Client: The target is a type II toxin-antitoxin system HicB family antitoxin from an Anaerolineae bacterium.

Target sequence: MNNNPQHDLAYYLTLPYTIEVIADEDGGWFVHIPLLEGCMSQGDTWEEVLEMINDAKEGWLWVALKYGHIIPEPSVIEMQALQVE

Starting antibody Fv, numbered sequentially along each chain: VH: DVQLQESGPSLVKPSQTLSLTCSVTGDSITSDYWSWIRKFPGNRLEYMGYVRPDGYTYYNPSLKSRISITRDTSKNQYYLDLNSVTTEDTATYYCANVLKGYWGQGTLVTVSA VL: DIVLTQSPATLSVTPGNSVSLSCRASQSVRVILHWYQQKSHESPRLLIKYASTLHSGIPSRFRGRGRGTRFRLSINSVETEDFGMYFCQQVFSDPSTFGGGTKLEIK

Co-folded model of the target and the binder:
Amino acid sequence: MNNNPQHDLAYYLTLPYTIEVIADEDGGWFVHIPLLEGCMSQGDTWEEVLEMINDAKEGWLWVALKYGHIIPEPSVIEMQALQVE
Amino acid sequence: DVQLQESGPSLVKPSQTLSLTCSVTGDSITSDYWSWIRKFPGNRLEYMGYVRPDGYTYYNPSLKSRISITRDTSKNQYYLDLNSVTTEDTATYYCANVLKGYWGQGTLVTVSA
Amino acid sequence: DIVLTQSPATLSVTPGNSVSLSCRASQSVRVILHWYQQKSHESPRLLIKYASTLHSGIPSRFRGRGRGTRFRLSINSVETEDFGMYFCQQVFSDPSTFGGGTKLEIK
């Protein structure tokens, strides 16, 4: 359970979730968002995999909000870095 | 790994209550939401409802006065009751966690006099 | 309820060729659309979630794309085990709904 009032999808989509990208043995890319357990994708090119992980993130967050799952948030340091700009 | 198993009668008479059990192994039924889905002859799928970790239930409005989904967390089972069945309720019934891709094998329930 | 219309109803293909299946929603479901395969006498098998995310263990020849009201499932170089029924499902609005299915069969 987060300690804050529930936020909407737009709020979570602005948060700086780290995306980890790993070269696949068969050529291509595997990608996931560690804080969002099970939010992952794969693709043949960088452009494809970035598009797909963004879609996966949106879907993961939507479903979590709909079914009341806990949504982890990035650390305070990461959020403060975004505010500087 | 996670397994789901439906159990219950394969034949129910009209006007009776259809009662099914889903036994879940490999995961706790309080850790996610769990669904009942049915497939009619002719391959039409209908989402019947779900139960959330907090116990909240959602029922498809098409079934709202006839459907009940309950659970027994000590047995790690959840249940479907469908009241006042007719031959139109003949279908294969599945218990599932659709987003994790866990489905039971399905059980055909025939409603016939 | 959000209606999902799948086309074609039946698609005949020679193994090795590629195909594309269509699913159209009566109103936007954003990206909250999933694809399933169901073979005779088997339970549905989740292929794609959130329009484009390949489910764990599904071969990369399956690809999903789309958002809003228009979605496609592509199968590159169809294999003999791919024949069966394919369904789309939206989980955006309750009640969740399914398309009528596309039967993929050998030509």
């Amino acid at each position: 359970m987060n300690n804050n009032p529930q936020h909407d999808l737009a709020y979570y989509l602005t948060l700086p979730y780290t995306i980890e990208v790993i070269a696949d043995e068969d050529g291509g890319w595997f990608v996931h968002i560690p804080l969002l357990e099970g939010c992952m994708s794969q693709g043949d090119t960088w452009e494809e995999v970035l598009e797909m992980i963004n879609d996966a993130k949106e879907g993961w967050l939507w479903v979590a909000l709909k079914y009341g799952h806990i949504i982890p948030e990035p650390s305070v340091i990461e959020m403060q870095a975004l505010q500087v700009e | 790994d996670v397994q789901l198993q439906e159990s219950g009668p394969s034949l129910v008479k009209p006007s009776q209550t259809l009662s099914l059990t889903c036994s879940v192994t490999g995961d706790s039924i309080t850790s996610d939401y769990w669904s009942w889905i049915r497939k009619f002859p002719g391959n039409r799928l209908e989402y019947m409802g779900y139960v959330r970790p907090d116990g909240y239930t959602y029922y498809n409005p098409s079934l709202k006065s006839r459907i009940s989904i309950t659970r027994d967390t000590s047995k790690n089972q959840y249940y479907l009751d469908l009241n006042s069945v007719t031959t139109e309720d003949t279908a294969t019934y599945y218990c599932a966690n659709v987003l994790k891709g866990y489905w039971g094998q399905g059980t055909l329930v025939t409603v016939s006099a | 309820d959000i209606v999902l219309t799948q086309s074609p109803a039946t698609l005949s293909v020679t193994p090795g060729n590629s195909v594309s299946l269509s699913c159209r929603a009566s109103q936007s479901v954003r990206v909250i659309l999933h694809w399933y395969q169901q073979k005779s006498h088997e339970s549905p098998r989740l292929l794609i979630k959130y329009a484009s995310t390949l489910h764990s263990g599904i071969p990369s020849r399956f690809r999903g794309r789309g958002r809003g009201t228009r979605f496609r499932l592509s199968i590159n170089s169809v294999e003999t085990e791919d024949f069966g029924m394919y369904f789309c499902q939206q989980v955006f609005s309750d009640p969740s709904t399914f398309g009528g299915g596309t039967k993929l069969e050998i030509k």

Consultant: Every structure here, and every verdict on whether binding rises, falls or holds, is computed rather than measured.

Client: The first variant is H:Y50→W + L:V31→T. Heavy-chain H:Y50 rests on the target's Y67, and light-chain L:V31 on its D55 and E58. Is binding preserved, improved or reduced?

Consultant: Reduced, in the prediction, so the starting design remains our template. No reliable pose emerges, leaving the cause open. I'll keep target residues unprefixed throughout.

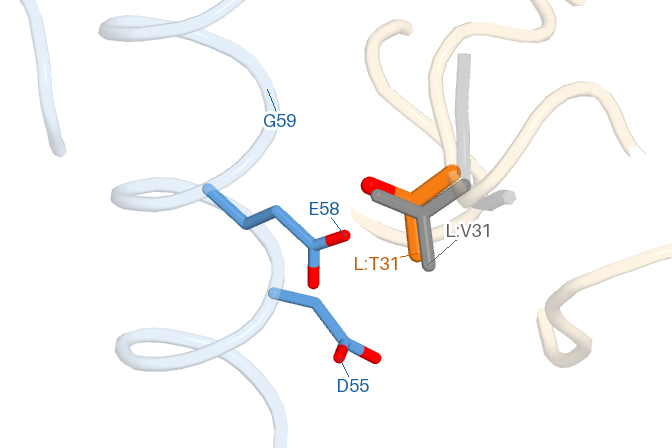
L:V31→T near D55, E58 and G59, with the variant overlaid on the earlier pose, the old side chain gray, the new orange and the target blue. Dashes in these pictures mark polar contacts in a single prediction; the text counts only contacts that most of the models share.

Client: Give me a call on H:R52→W + L:Y50→G: keep, cut or indifferent? H:R52 touches Y67, while L:Y50, in CDR-L2, covers G59, W60 and V63.

Consultant: Cut; predicted binding worsens sharply, and the complex cannot be placed with confidence. Glycine may leave that helical surface bare, though the bulky tryptophan could also be responsible.

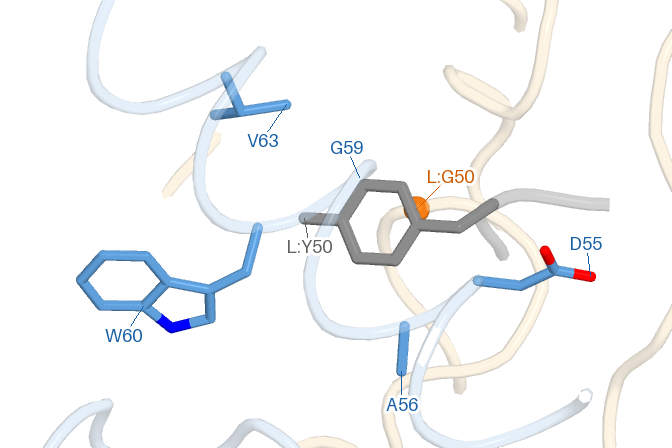
L:Y50→G beside G59, W60 and V63.

Client: H:R52→I + L:R30→I replaces that same Y67 contact and a CDR-L1 salt bridge to E58. Does it gain affinity?

Consultant: No, predicted affinity falls. Both isoleucines only graze the old partners. L:S52 gains a hydrogen bond to S41 and L:R67 a salt bridge to E58, but these apparently cannot make up for the two arginines.

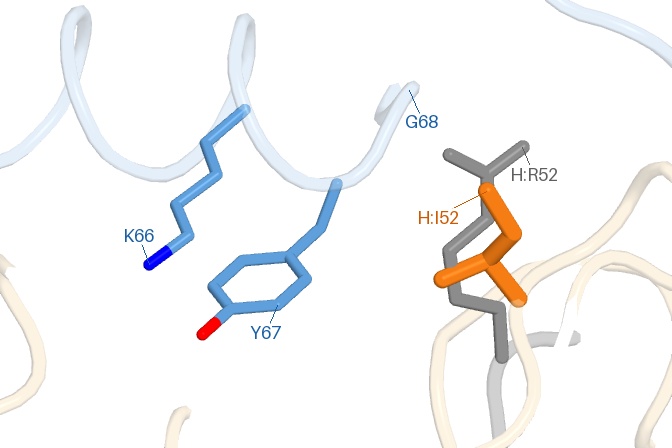
H:R52→I near K66, Y67 and G68.

Client: In CDR-L2, L:S52 lies against M52 and L:T53 against M40. Up, down or flat for L:S52→N + L:T53→I?

Consultant: Up, as modelled, and this becomes the template. L:N52 hydrogen-bonds to S41 through both side chain and backbone, and to the backbone of M52, while L:I53 settles on A56. An amide linking strand to helix, beside a nonpolar contact, plausibly outweighs the lost H:Y50 contact with Y67 and L:V91 backbone bond to K66.

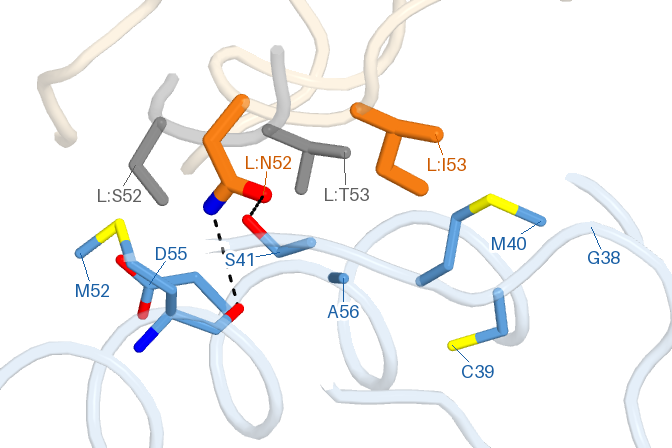
L:S52→N + L:T53→I among M40, S41, M52 and A56.

Client: What do you expect from H:Y50→W + L:F92→K, relative to the template? H:Y50 now has no steady contact, and L:F92, in CDR-L3, leans on W62.

Consultant: Binding is likely impaired. H:W50 reaches Y67 and L:K92 still meets W62, but lysine may be a poorer partner for that ring than phenylalanine. H:Y50→W has also appeared in two losing variants, so either swap could be responsible.

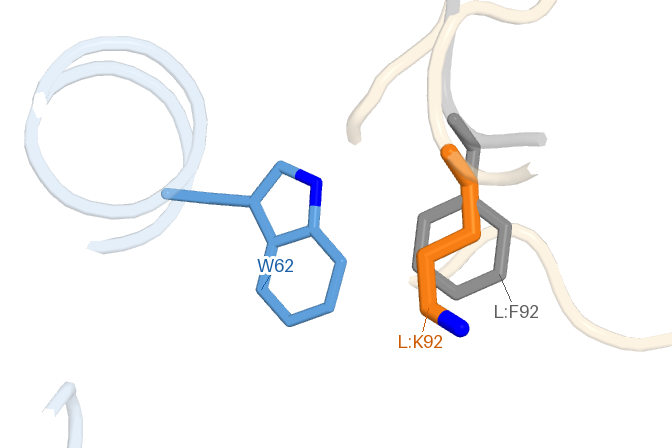
L:F92→K beside W62.

Client: L:Y50→T + L:S93→G changes the ring over G59, W60 and V63, plus a CDR-L3 serine with no stable contact. Is binding preserved, improved or reduced?

Consultant: Predicted binding improves, and both swaps enter the template. L:T50 touches only G59, and L:G93 makes no steady contact. H:D32 gains a hydrogen bond to Y67 and H:Y33 reaches K66, though other contacts with G59 and V63 fade. A compact side chain may let the helix seat differently, or glycine may relax the loop.

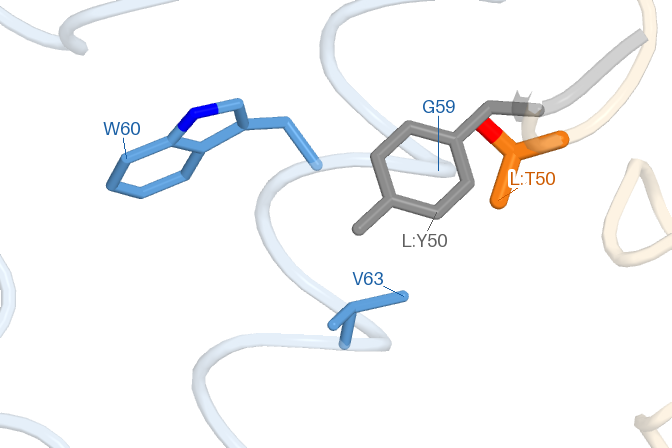
L:Y50→T beside G59, W60 and V63.

Client: Keep, cut or indifferent on L:V31→I + L:N52→S? The valine touches D55 and E58; the asparagine bonds to S41 and M52 and touches A56.

Consultant: Cut; modelled binding is far worse. The antibody adopts a different pose, with L:I31 on D55 and A56 and L:S52 holding nothing steadily. Serine is probably too short to link strand and helix.

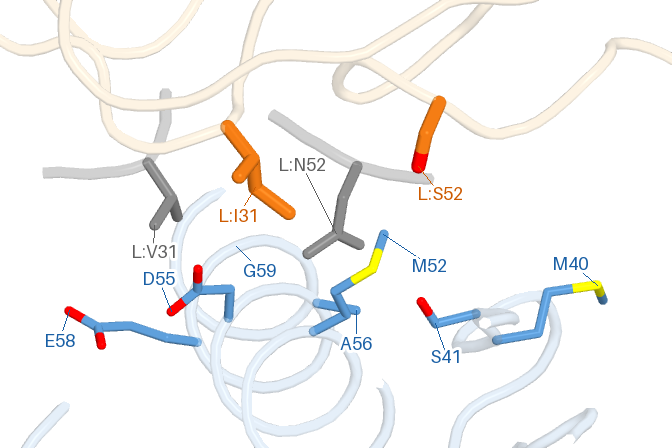
L:V31→I + L:N52→S near S41, M52, D55 and E58.

Client: Is L:N52→S + L:V91→A a gain in affinity? It changes the same asparagine and a CDR-L3 valine that just brushes W62.

Consultant: No, predicted affinity drops steeply. L:S52 merely skims M52 and A56, L:A91 skims W62, K66 and Y67, and H:D32 releases Y67. Two large losses sharing L:N52→S suggest that the amide's hydrogen bonds matter, though neither isolates it.

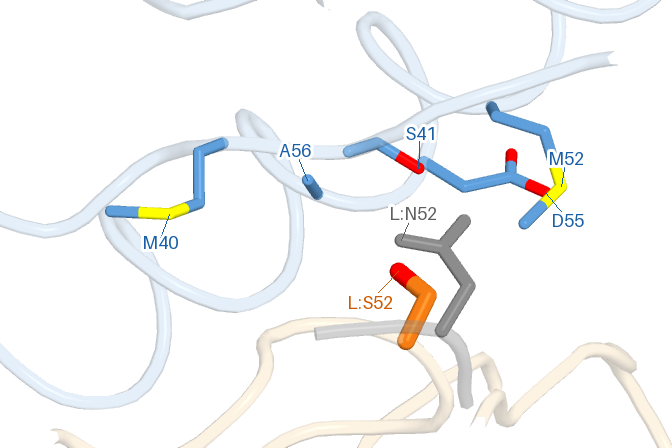
L:N52→S near S41, M52 and A56.

Client: Up, down or flat for L:V31→D + L:I53→L? The old residues sit on D55 and E58, and on A56, respectively.

Consultant: Far down in the prediction, with no dependable pose to inspect. Aspartate beside two target carboxylates would plausibly be repelled, and leucine's different branching may add to the cost.

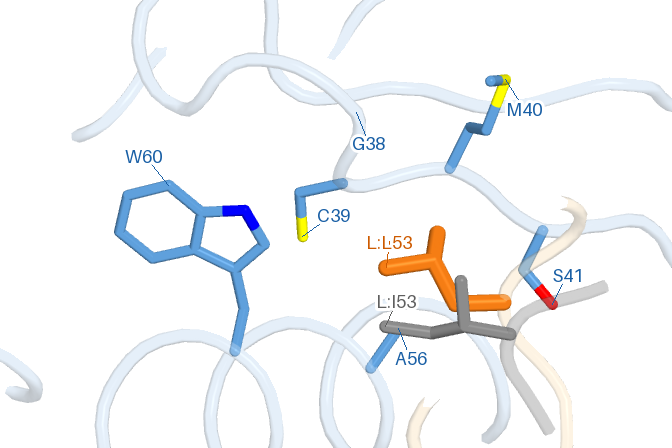
L:I53→L near M40, A56 and W60.

Client: L:T50 touches G59, and L:V91 hardly reaches W62. What is the expected outcome of L:T50→I + L:V91→I against the template?

Consultant: Likely improved, and both are carried forward. L:I50 stays on G59 and L:I91 reaches Y67. L:I32 regains G59 and V63, and L:N52 its backbone bond to S41, although H:D32 lets go of Y67 and H:Y33 of K66. Glycine leaves a helix face exposed, and slightly larger aliphatic residues may cover this one more snugly.

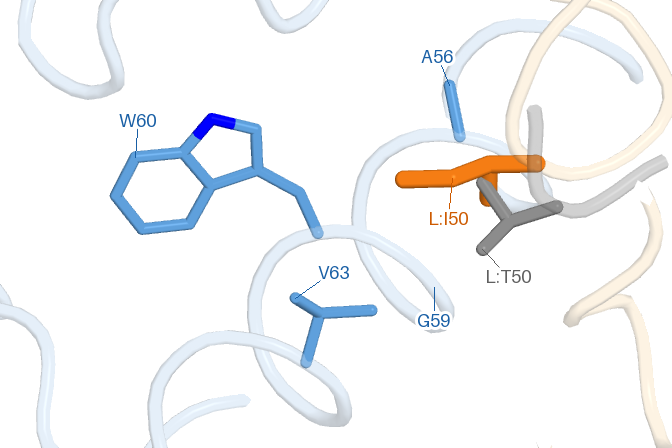
L:T50→I near A56, G59, W60 and V63.

Client: H:Y33 meets Y67, and L:I32 spans G59, W62 and V63. Is binding preserved, improved or reduced after H:Y33→N + L:I32→L?

Consultant: Roughly preserved, as computed, so the template stays. H:N33 still touches Y67, and L:L32 keeps G59 and W62. H:L99 picks up V63 and H:Y50 picks up Y67 as L:I91 leaves it, so neighbors seem to compensate.

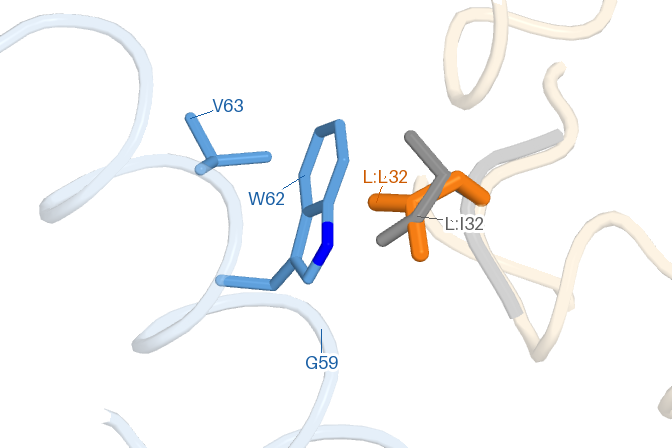
L:I32→L beside G59, W62 and V63.

Client: Your call on L:V31→Y + L:I53→M? At present L:V31 rests on D55 and L:I53 on A56.

Consultant: Cut; predicted binding is much weaker. Yet L:Y31 hydrogen-bonds to D55, and L:M53 reaches C39, M40, A56 and W60. L:R67 trades its E58 salt bridge for one with E51, hinting that the extra bulk disturbs the fit. More contacts need not mean a better interface.

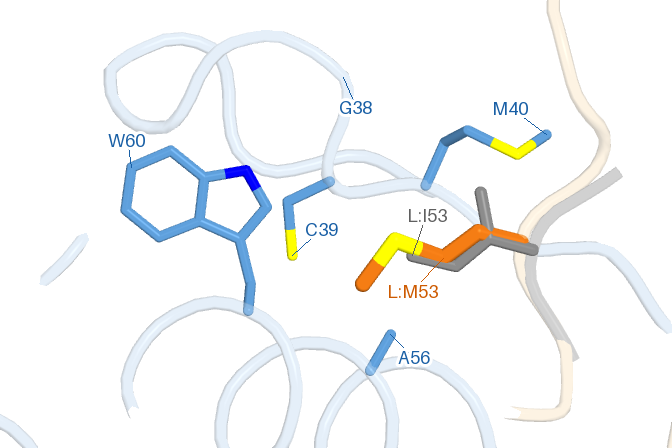
L:I53→M among C39, M40, A56 and W60.

Client: Does L:R30→L + L:I50→Y gain affinity? L:R30 pairs with E58, and L:I50 covers G59.

Consultant: No, a large reduction is predicted. L:L30 lies on W62, L:Y50 touches V63 instead of G59, and L:I91 loses Y67. Leucine cannot replace the charge pair, and the ring may be too large to sit closely here.

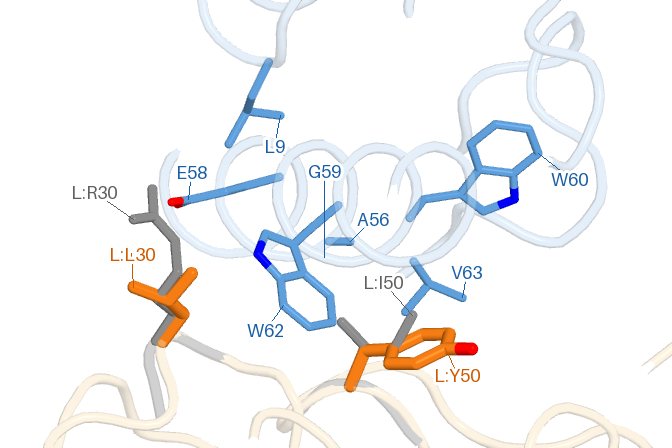
L:R30→L + L:I50→Y near E58, G59, W62 and V63.

Client: Up, down or flat for L:R30→L + L:I32→A? These are the E58 partner and the isoleucine across G59, W62 and V63.

Consultant: Steeply down, as modelled. L:L30 scarcely meets W62, L:A32 retains only W62, and the salt bridge from L:D94 to K66 disappears. Alanine probably underfills the site. Every variant lacking L:R30 has also fared worse, which suggests its charge is useful.

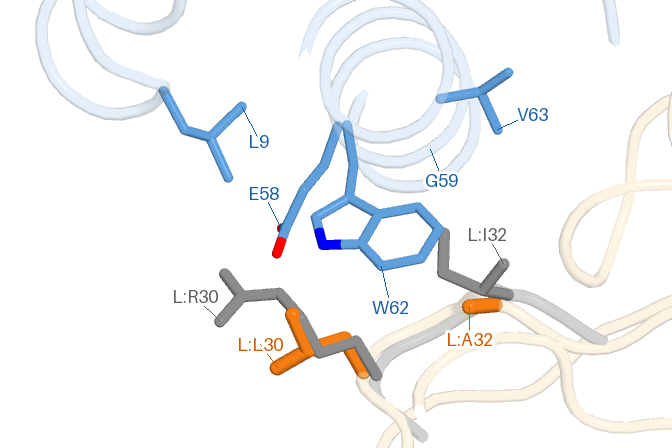
L:I32→A + L:R30→L near E58, G59, W62 and V63.

Client: How should H:L99→I + L:N52→Y compare with the template? H:L99, in CDR-H3, contacts Y67, and L:N52 bonds to S41 and M52.

Consultant: Likely much impaired. H:I99 touches Y67 and H69. L:Y52 lies on M52 and hydrogen-bonds to D55, but the asparagine's bonds are gone, as is the bridge from L:R67 to E58. Tyrosine seems no better than serine at replacing that amide.

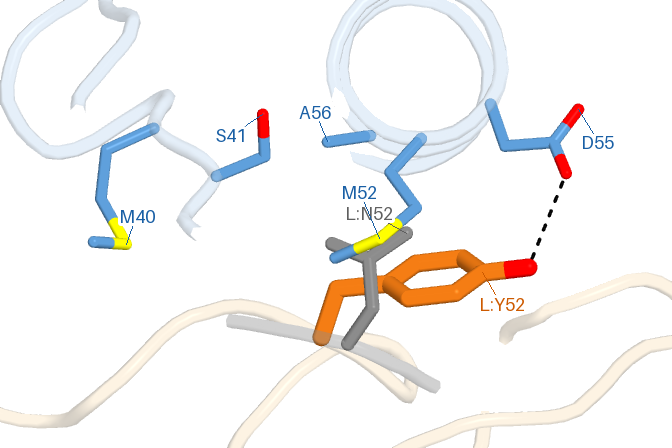
L:N52→Y near S41, M52 and D55.

Client: With H:Y33 on Y67 and L:V31 on D55, is binding preserved, improved or reduced by H:Y33→F + L:V31→F?

Consultant: Greatly reduced, in the prediction. H:F33 keeps Y67, and L:F31 covers D55 and E58, while L:R67 again loses E58. Since H:Y33→N was tolerated in another pair, I suspect the ring at L:31, which may crowd that acidic patch.

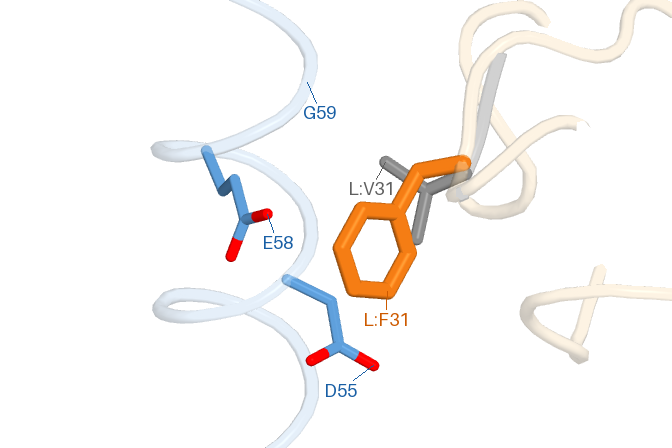
L:V31→F beside D55, E58 and G59.

Client: Keep, cut or indifferent on H:D32→N + H:L99→V? H:D32, in CDR-H1, hydrogen-bonds to H69, and H:L99 touches Y67.

Consultant: Indifferent; predicted binding is about flat, and the template stands. H:N32 only brushes H69, while H:V99 touches both V63 and Y67, and L:I91 gains a backbone bond to K66. Either the H69 bond contributes little or these gains offset it.

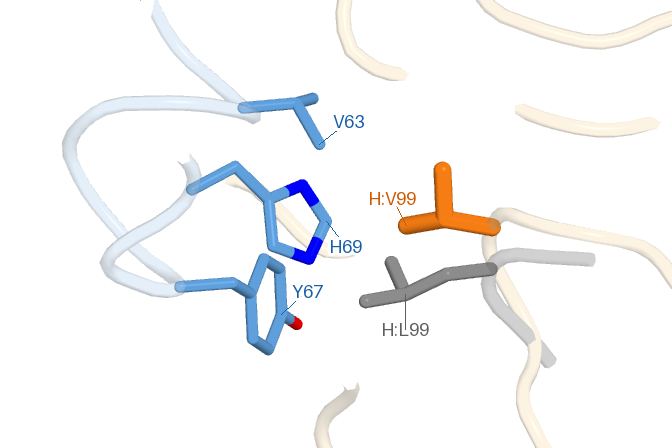
H:L99→V near V63, Y67 and H69.

Client: Is H:L99→M + L:I53→V a gain in affinity? The old side chains contact Y67 and A56, respectively.

Consultant: No, computed affinity declines. H:M99 reaches V63 and Y67, and L:V53 stays on A56. However, L:N52 loses its backbone bond to S41, L:R65 its bond to Q42, and L:I32 its contact with V63. The shorter valine may support CDR-L2 less well, though methionine could share the blame.

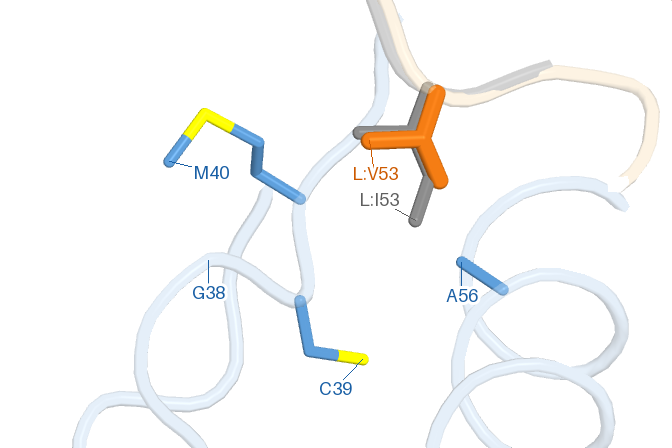
L:I53→V near C39, M40 and A56.

Client: Which design comes out best overall?

Consultant: The template carrying L:Y50→I + L:S52→N + L:T53→I + L:V91→I + L:S93→G. It is predicted to bind far better than the start, with a confidently modelled interface.

Final sequence: VH: DVQLQESGPSLVKPSQTLSLTCSVTGDSITSDYWSWIRKFPGNRLEYMGYVRPDGYTYYNPSLKSRISITRDTSKNQYYLDLNSVTTEDTATYYCANVLKGYWGQGTLVTVSA VL: DIVLTQSPATLSVTPGNSVSLSCRASQSVRVILHWYQQKSHESPRLLIKIANILHSGIPSRFRGRGRGTRFRLSINSVETEDFGMYFCQQIFGDPSTFGGGTKLEIK

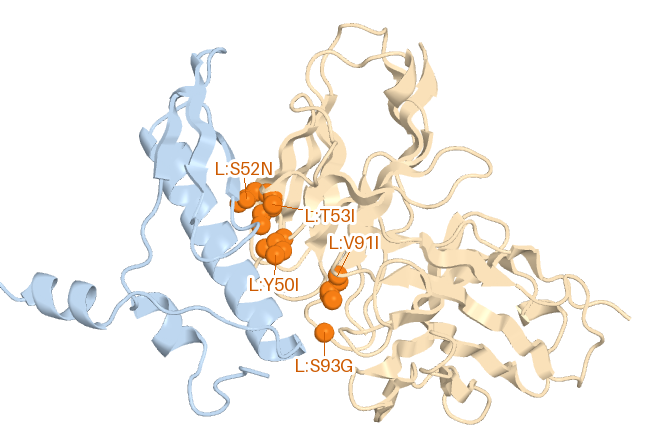
The whole final complex, with the target pale blue, the binder pale orange and side chains that differ from the start as orange spheres.

Client: What does this target want from a binder?

Consultant: The predictions favor a light chain fitted closely to the helix from M52 to Y67 and the neighboring strand. That means asparagine at L:52 to link S41 with M52, isoleucines at L:50, L:53 and L:91 against G59, A56 and Y67, and isoleucine or leucine at L:32. L:F92 supplies a ring for W62.

Around that core they favor complementary charges: L:R30 for E58, L:D94 for K66, and the framework arginines L:R63, L:R65 and L:R67 for D44, E48, D55 and E58, although only L:R30 among these was varied. The heavy-chain contacts near Y67 and H69 look more forgiving.

They disfavor replacing L:N52 or L:R30, shrinking L:32 to alanine, returning tyrosine to L:50, and putting a ring or negative charge at L:31, where no variant matched valine. All swaps came in pairs, so each single-position preference remains an inference.